# Designing a minibinder for an Ignavibacteria protein

The target is a nucleoside phosphorylase domain-containing protein from an Ignavibacteria bacterium.

Target sequence: MAILISSAMTLSIAEYIKTANLITGRNQFLQKGRIQVIALGSAIGMNLSLSIGGVPLCDDLALPFIGTTGGMNVKDHVVVDQVIAGGTAEMYLRNTSAGALTTDYAVYFTPM

Starting binder: SNFVPEVDTEEDLEELMELHVYMFKFMRKVRANGGKITQELLDEVYREVREAGFSDLMIEILREMLEEIQ

This is the structural model for those sequences.
């Protein structure tokens, strides 16, 4: 059974800002399972970091963005798809650009 | 109003992820419209999702997602 554990649409992120942890509450504490992330930035410069139990799945991964990916297609926007042993989830977005950007993302978790 | 989608199969998860992409597109149109959700935009996203052949489960999930943002 898969669940949505975090999402945002047009999340505004100011220039040079790194967000707080985007996975909050009970959804931070994951068992063994599969984690999948879809994400898209409004322009170049949005980076994603995700770790589970201190194990980085990605570290400042440059996200796809509007205008270069052929639109809002799932297979173009799956940026993480991995089996995890479990642990505390930490997910951050960092705007590396000189202007405010927005990001769309959704995080799905399937316990195993 | 605190709906959290849960799906039982890999096929339903793939469909849910596709549905979320339609929601991303919808919200960008709302933002382009000054943050204003109109009946025209709502009718459009329902029409697009129905025309894409989404299951009744996904239509219900769409309804819950749209209620969350209104």

Every complex here is a computed model, and every binding outcome is a prediction drawn from it rather than a measurement.

## The binder's first helix and strand

Problem: How does R28Q compare with the starting binder, our first reference?

Solution: It is inferior by the score. The binder's helical R28 forms a salt bridge with target D104, hydrogen-bonds to T102 and packs against T10, S42 and I66. Glutamine keeps only I66 and a hydrogen bond to D104, so the lost charge and reach probably matter.

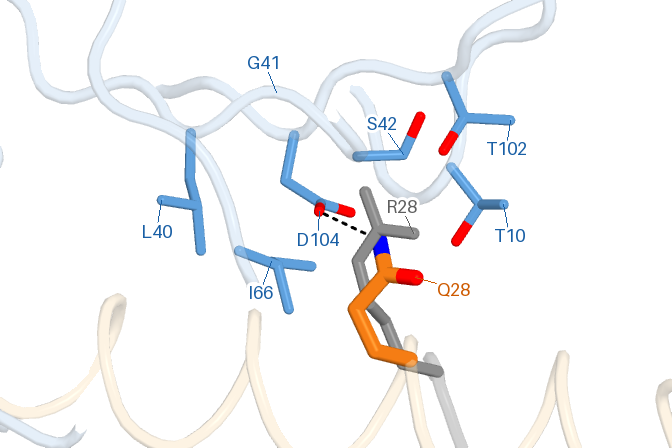
R28Q near target T102 and D104, with the old side chain gray, the new one orange and target residues blue. Here and below, any dashes link polar atoms that lie close in one sampled model; the text counts only contacts that most of the models share.

Problem: What does V7Y do in the binder's strand?

Solution: This design is inferior by the score. V7 shares a backbone hydrogen bond with target A2, whereas tyrosine loses it and only grazes target M1. Valine favors strand geometry, and the bulky ring may disturb the pairing.

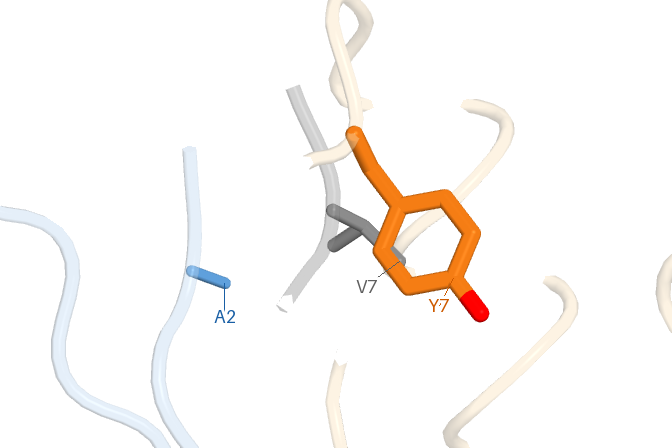
V7Y beside target A2.

Problem: How does M27L fare in the helix?

Solution: By the score, it is far inferior. M27 rests against target M9, and the leucine design cannot be placed with confidence. Flexible methionine may fit where a branched side chain cannot, though one contact hardly explains so large a drop.

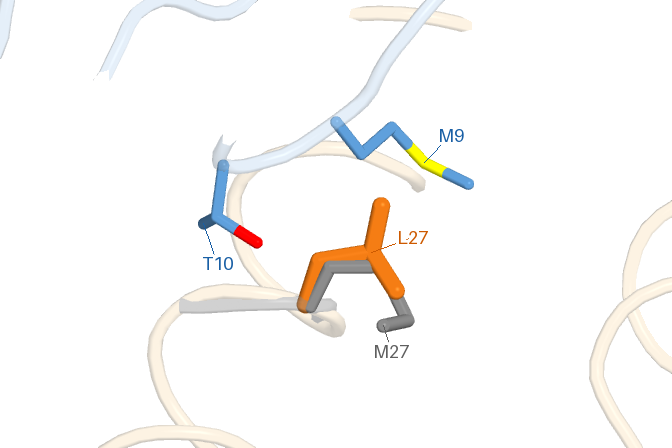
M27L near target M9 and T10, with the variant laid onto the earlier design's pose.

Problem: What happens with R31Q, a helical turn further on?

Solution: The score is about level, so the reference stays. Glutamine retains arginine's packing against target T10 but loses its hydrogen bond to S12. That bond seems dispensable, or is offset by new helix contacts with target I38 and L40.

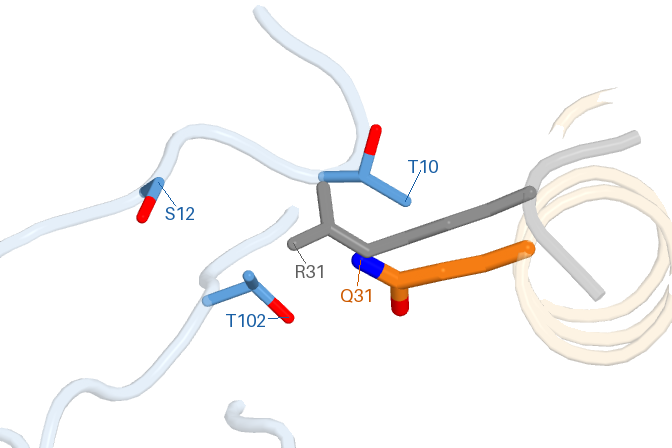
R31Q near target T10, S12 and T102.

Problem: How does H20R in mid-helix compare?

Solution: It is inferior by the score. H20 packs against target L4 and A106 and hydrogen-bonds to Y108. Arginine keeps that bond and touches I38, A106 and Y108, but leaves L4, and binder V7 loses its backbone bond to target A2. The longer side chain may unsettle the neighboring strand.

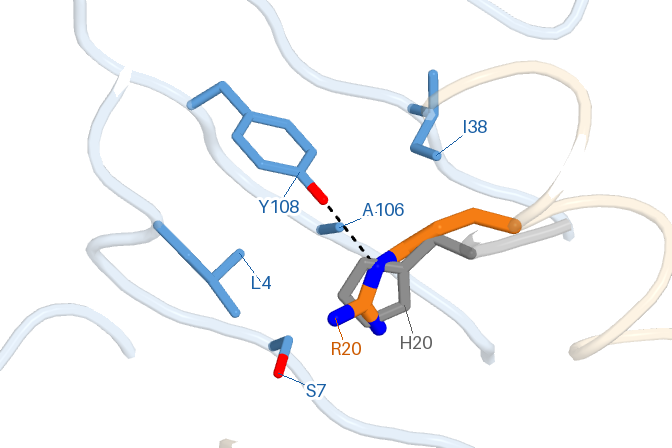
H20R among target L4, I38, A106 and Y108.

Problem: What is the effect of R28Y?

Solution: The score rates it inferior. Of arginine's partners on the target, tyrosine keeps only I66, giving up both the D104 salt bridge and the T102 hydrogen bond. As with glutamine, a neutral side chain seems a poor match for this acidic spot.

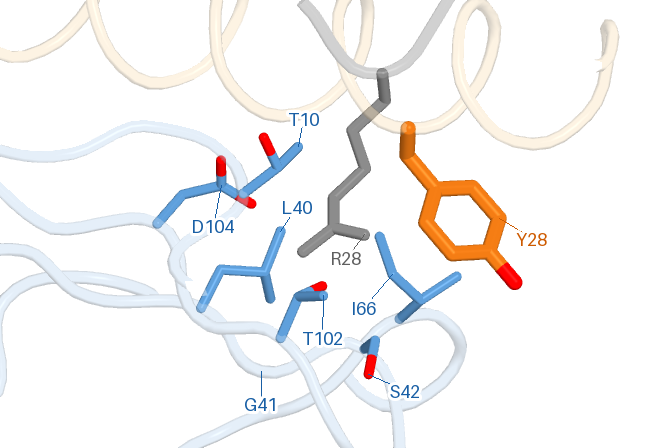
R28Y near target I66, T102 and D104.

## The sheet face and the loops beside the strand

Problem: How does the helix pair L13F/F24Y perform?

Solution: It is far inferior by the score. In the reference, L13 packs against target A2 and Y108, while F24 lies against M9, I38, D104 and Y105. Enlarging both leaves no dependable model of the complex, and this design alone cannot separate their effects.

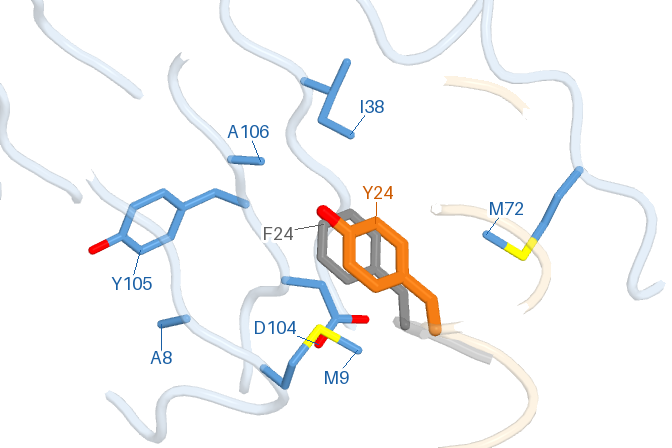
F24Y among target M9, I38, D104 and Y105.

Problem: What comes of V4W/D8F, in the loops flanking the binder's strand?

Solution: By the score, the pair is far inferior. Binder V4 and D8 only brush target L4 and M1, respectively. The new tryptophan packs against target L4 and S7 and the phenylalanine against Y108, while binder P5 and H20 lose target L4. The rings may displace existing packing, but the contacts do not explain the size of the drop.

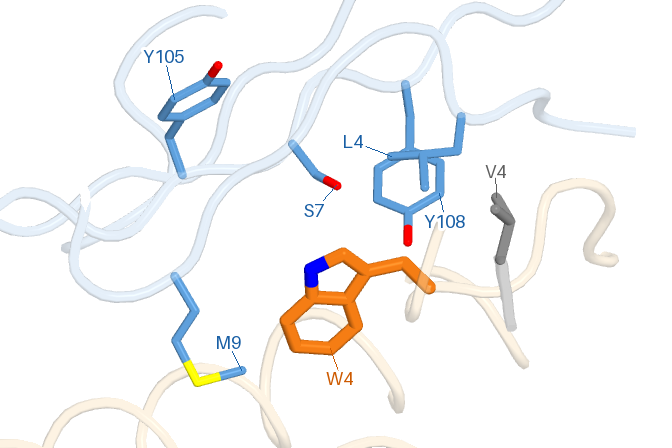
V4W near target L4 and S7, with the old binder laid onto the new pose.

Problem: How does L13K do?

Solution: This design is far inferior by the score. Leucine's fit against target A2 and Y108 gives way to an uncertain binding arrangement. Lysine probably pays a price for bringing charge into a nonpolar contact, with the target's positive R34 nearby.

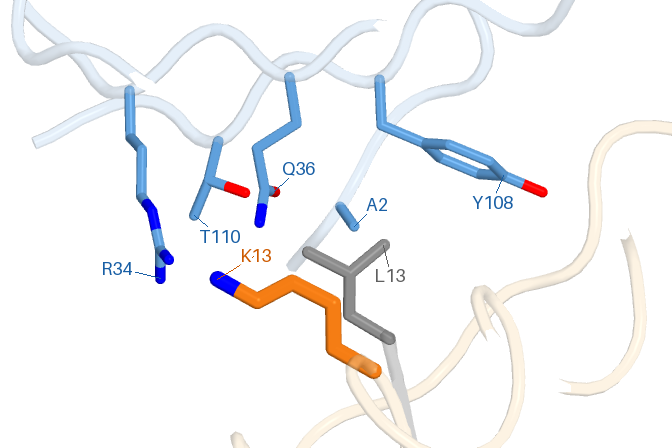
L13K near target A2, R34 and Y108.

Problem: And L13F on its own?

Solution: It too is far inferior by the score, with no reliable placement on the target. This edit is therefore enough to cause a drop like that of L13F/F24Y. Phenylalanine is hydrophobic, so the site by target A2 and Y108 appears to select for size and shape as well.

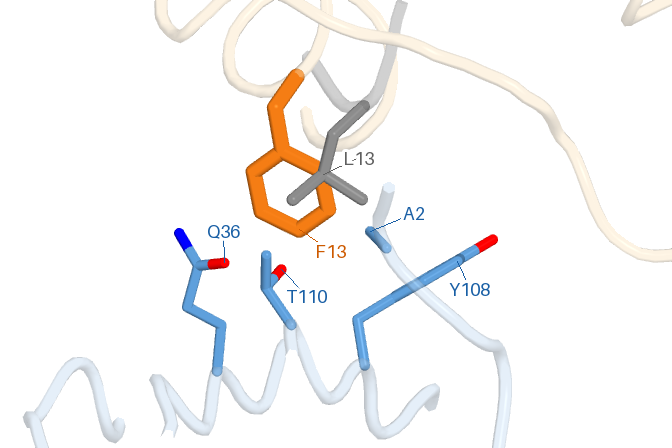
L13F near target A2, Q36 and Y108.

Problem: What does F24E do?

Solution: The score marks it far inferior, and the modeled complex becomes uncertain. Glutamate removes the ring that covers target M9, I38 and Y105 and would put a negative charge beside target D104. Both changes plausibly contribute.

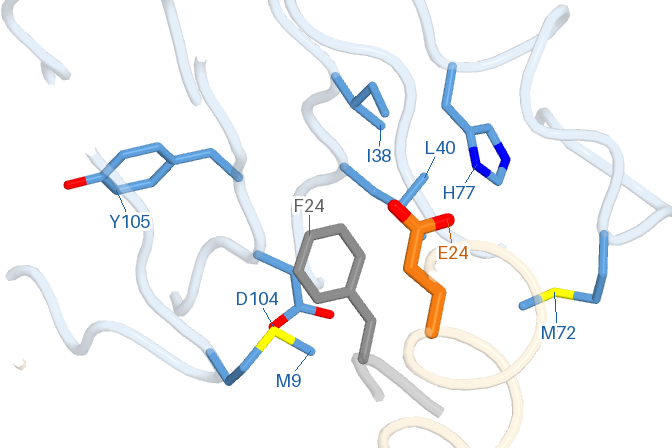
F24E near target M9, I38, D104 and Y105.

## The strand pairing and the helix flanks

Problem: How does P5L/L16Q, with one edit in the strand and one in the helix, compare?

Solution: It is superior by the score and becomes the reference. Both positions actually loosen: binder L5 loses proline's backbone bond and packing with target L4 and only skims A2, while Q16 has little of leucine's contact with target Y108. Elsewhere, binder K25 gains target M72 and a hydrogen bond to the G71 backbone, and binder R28 bonds to the target's T102 backbone. These gains may help, but neither edit can yet take the credit.

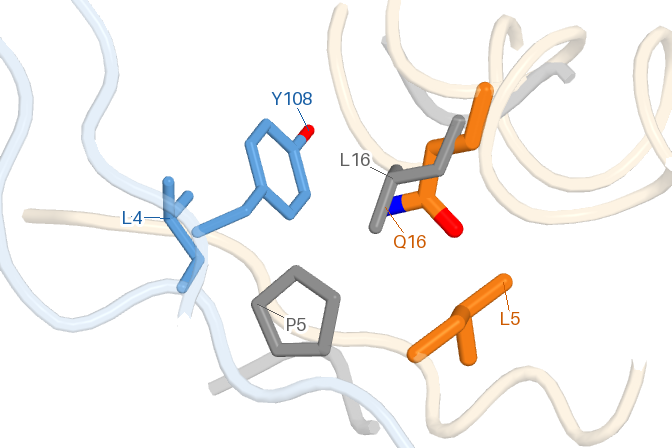
P5L/L16Q beside target L4 and Y108.

Problem: What happens when V21I is added in the helix?

Solution: By the score, this design is superior, and it is the new reference. V21 in the preceding reference touches target M72 and H77, and isoleucine keeps both while adding V74. Its extra carbon probably fills this largely nonpolar patch better, even though binder K25 loses its bond to target G71.

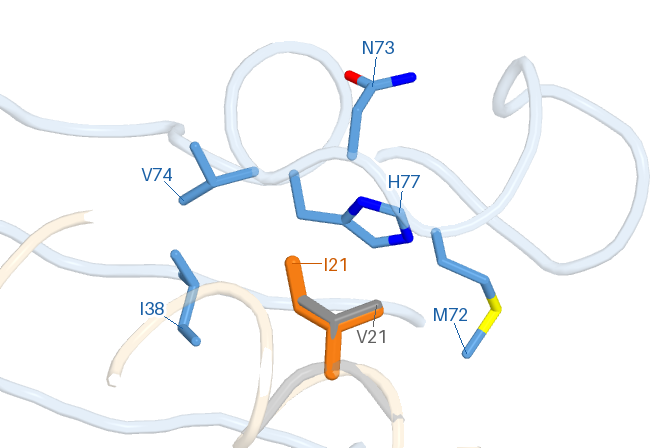
V21I among target M72, V74 and H77.

Problem: How does Q16L, which restores the original residue, fare?

Solution: It is superior by the score and takes over as the reference. Both residues pack against target Y108 in these models, but leucine likely suits the aromatic ring better. Binder L5 also gains a backbone hydrogen bond and packing with target L4. This suggests that P5L, rather than L16Q, was the useful half of the earlier pair.

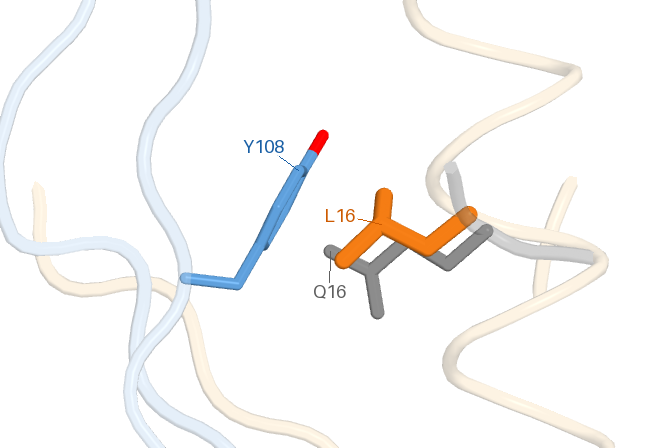
Q16L beside target Y108.

Problem: What does L5V change?

Solution: The score is essentially unchanged, and the reference keeps L5. Valine makes the same backbone bond and packing with target L4. Either aliphatic side chain seems adequate, perhaps because both, unlike proline, leave the backbone free to adopt regular strand geometry.

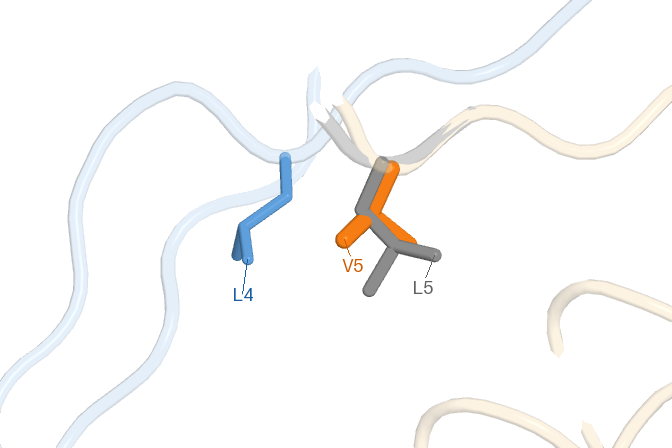
L5V beside target L4.

## The surface around target D104

Problem: How does F24Y perform as a single edit to the current reference?

Solution: It is far inferior by the score. Tyrosine keeps target I38 and D104 and adds L40, but loses M9 and Y105. Binder E14, M17 and E18 all lose target V74 too, suggesting that making room for one hydroxyl shifts the helix.

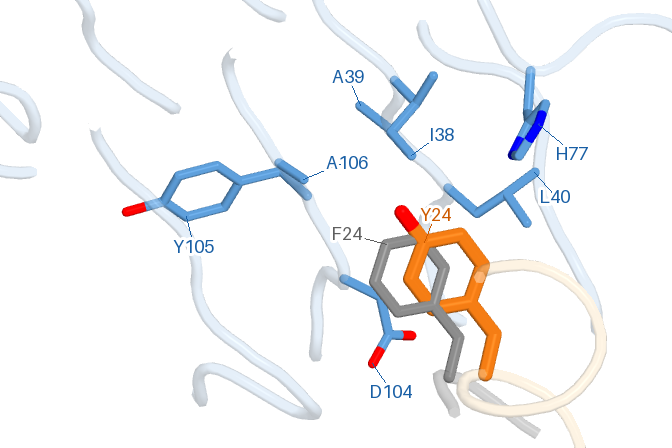
F24Y among target I38, L40, D104 and Y105.

Problem: What is the result of E6V/R28Q?

Solution: The pair is inferior by the score. In the strand, E6 packs against target M1 and I3, while valine reaches only M1. Q28 again reduces the salt bridge with target D104 to a hydrogen bond. That fits the earlier R28Q result, but the share due to E6V is unknown.

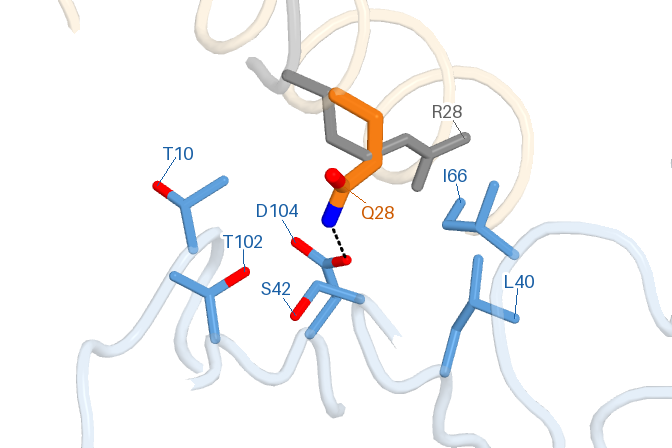
R28Q near target I66, T102 and D104.

Problem: How does F24L compare?

Solution: By the score, it is far inferior. Leucine keeps only target D104, losing M9, I38 and Y105, and the binder's strand also loses packing with target I3 and L4. Together with the glutamate and tyrosine designs, this points to a site that needs a broad, wholly nonpolar ring.

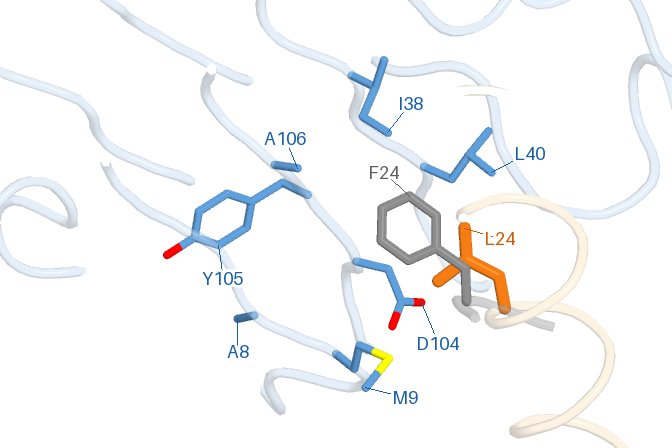
F24L near target M9, I38, D104 and Y105.

## What this target wants

The best design overall carries P5L/V21I, with L16 restored. It is far superior to the starting binder by the score, and its interface is modeled with confidence.

Final binder: SNFVLEVDTEEDLEELMELHIYMFKFMRKVRANGGKITQELLDEVYREVREAGFSDLMIEILREMLEEIQ

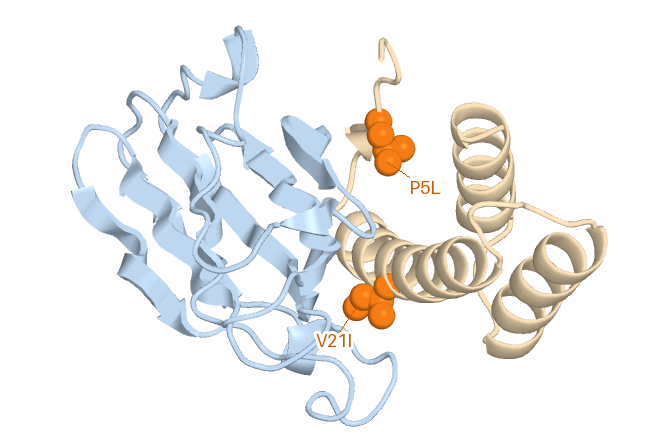
The whole final complex, with the target pale blue, the binder pale orange and side chains that differ from the start as orange spheres.

The predictions favor a short strand paired with the target's N-terminal strand, alongside a helix lying across its sheet. In the strand, they favor leucine or valine at binder position 5 against target L4, and V7 bonded to the backbone of target A2.

Along the helix, they favor closely fitted hydrophobic side chains: binder L13 and L16 on target Y108, I21 on target M72, V74 and H77, F24 on target M9, I38 and Y105, and M27 on target M9. For polar contacts, they prefer binder H20, hydrogen-bonded to target Y108, and binder R28, salt-bridged to target D104. Binder position 31 tolerates either arginine or glutamine.

The predictions weigh against charge at binder positions 13, 20 and 24, neutral replacements for R28, and large rings at position 7 or at 4 and 8 together. Even conservative swaps are costly at L13, F24 and M27, where the models appear to demand the original shape as well as a nonpolar side chain.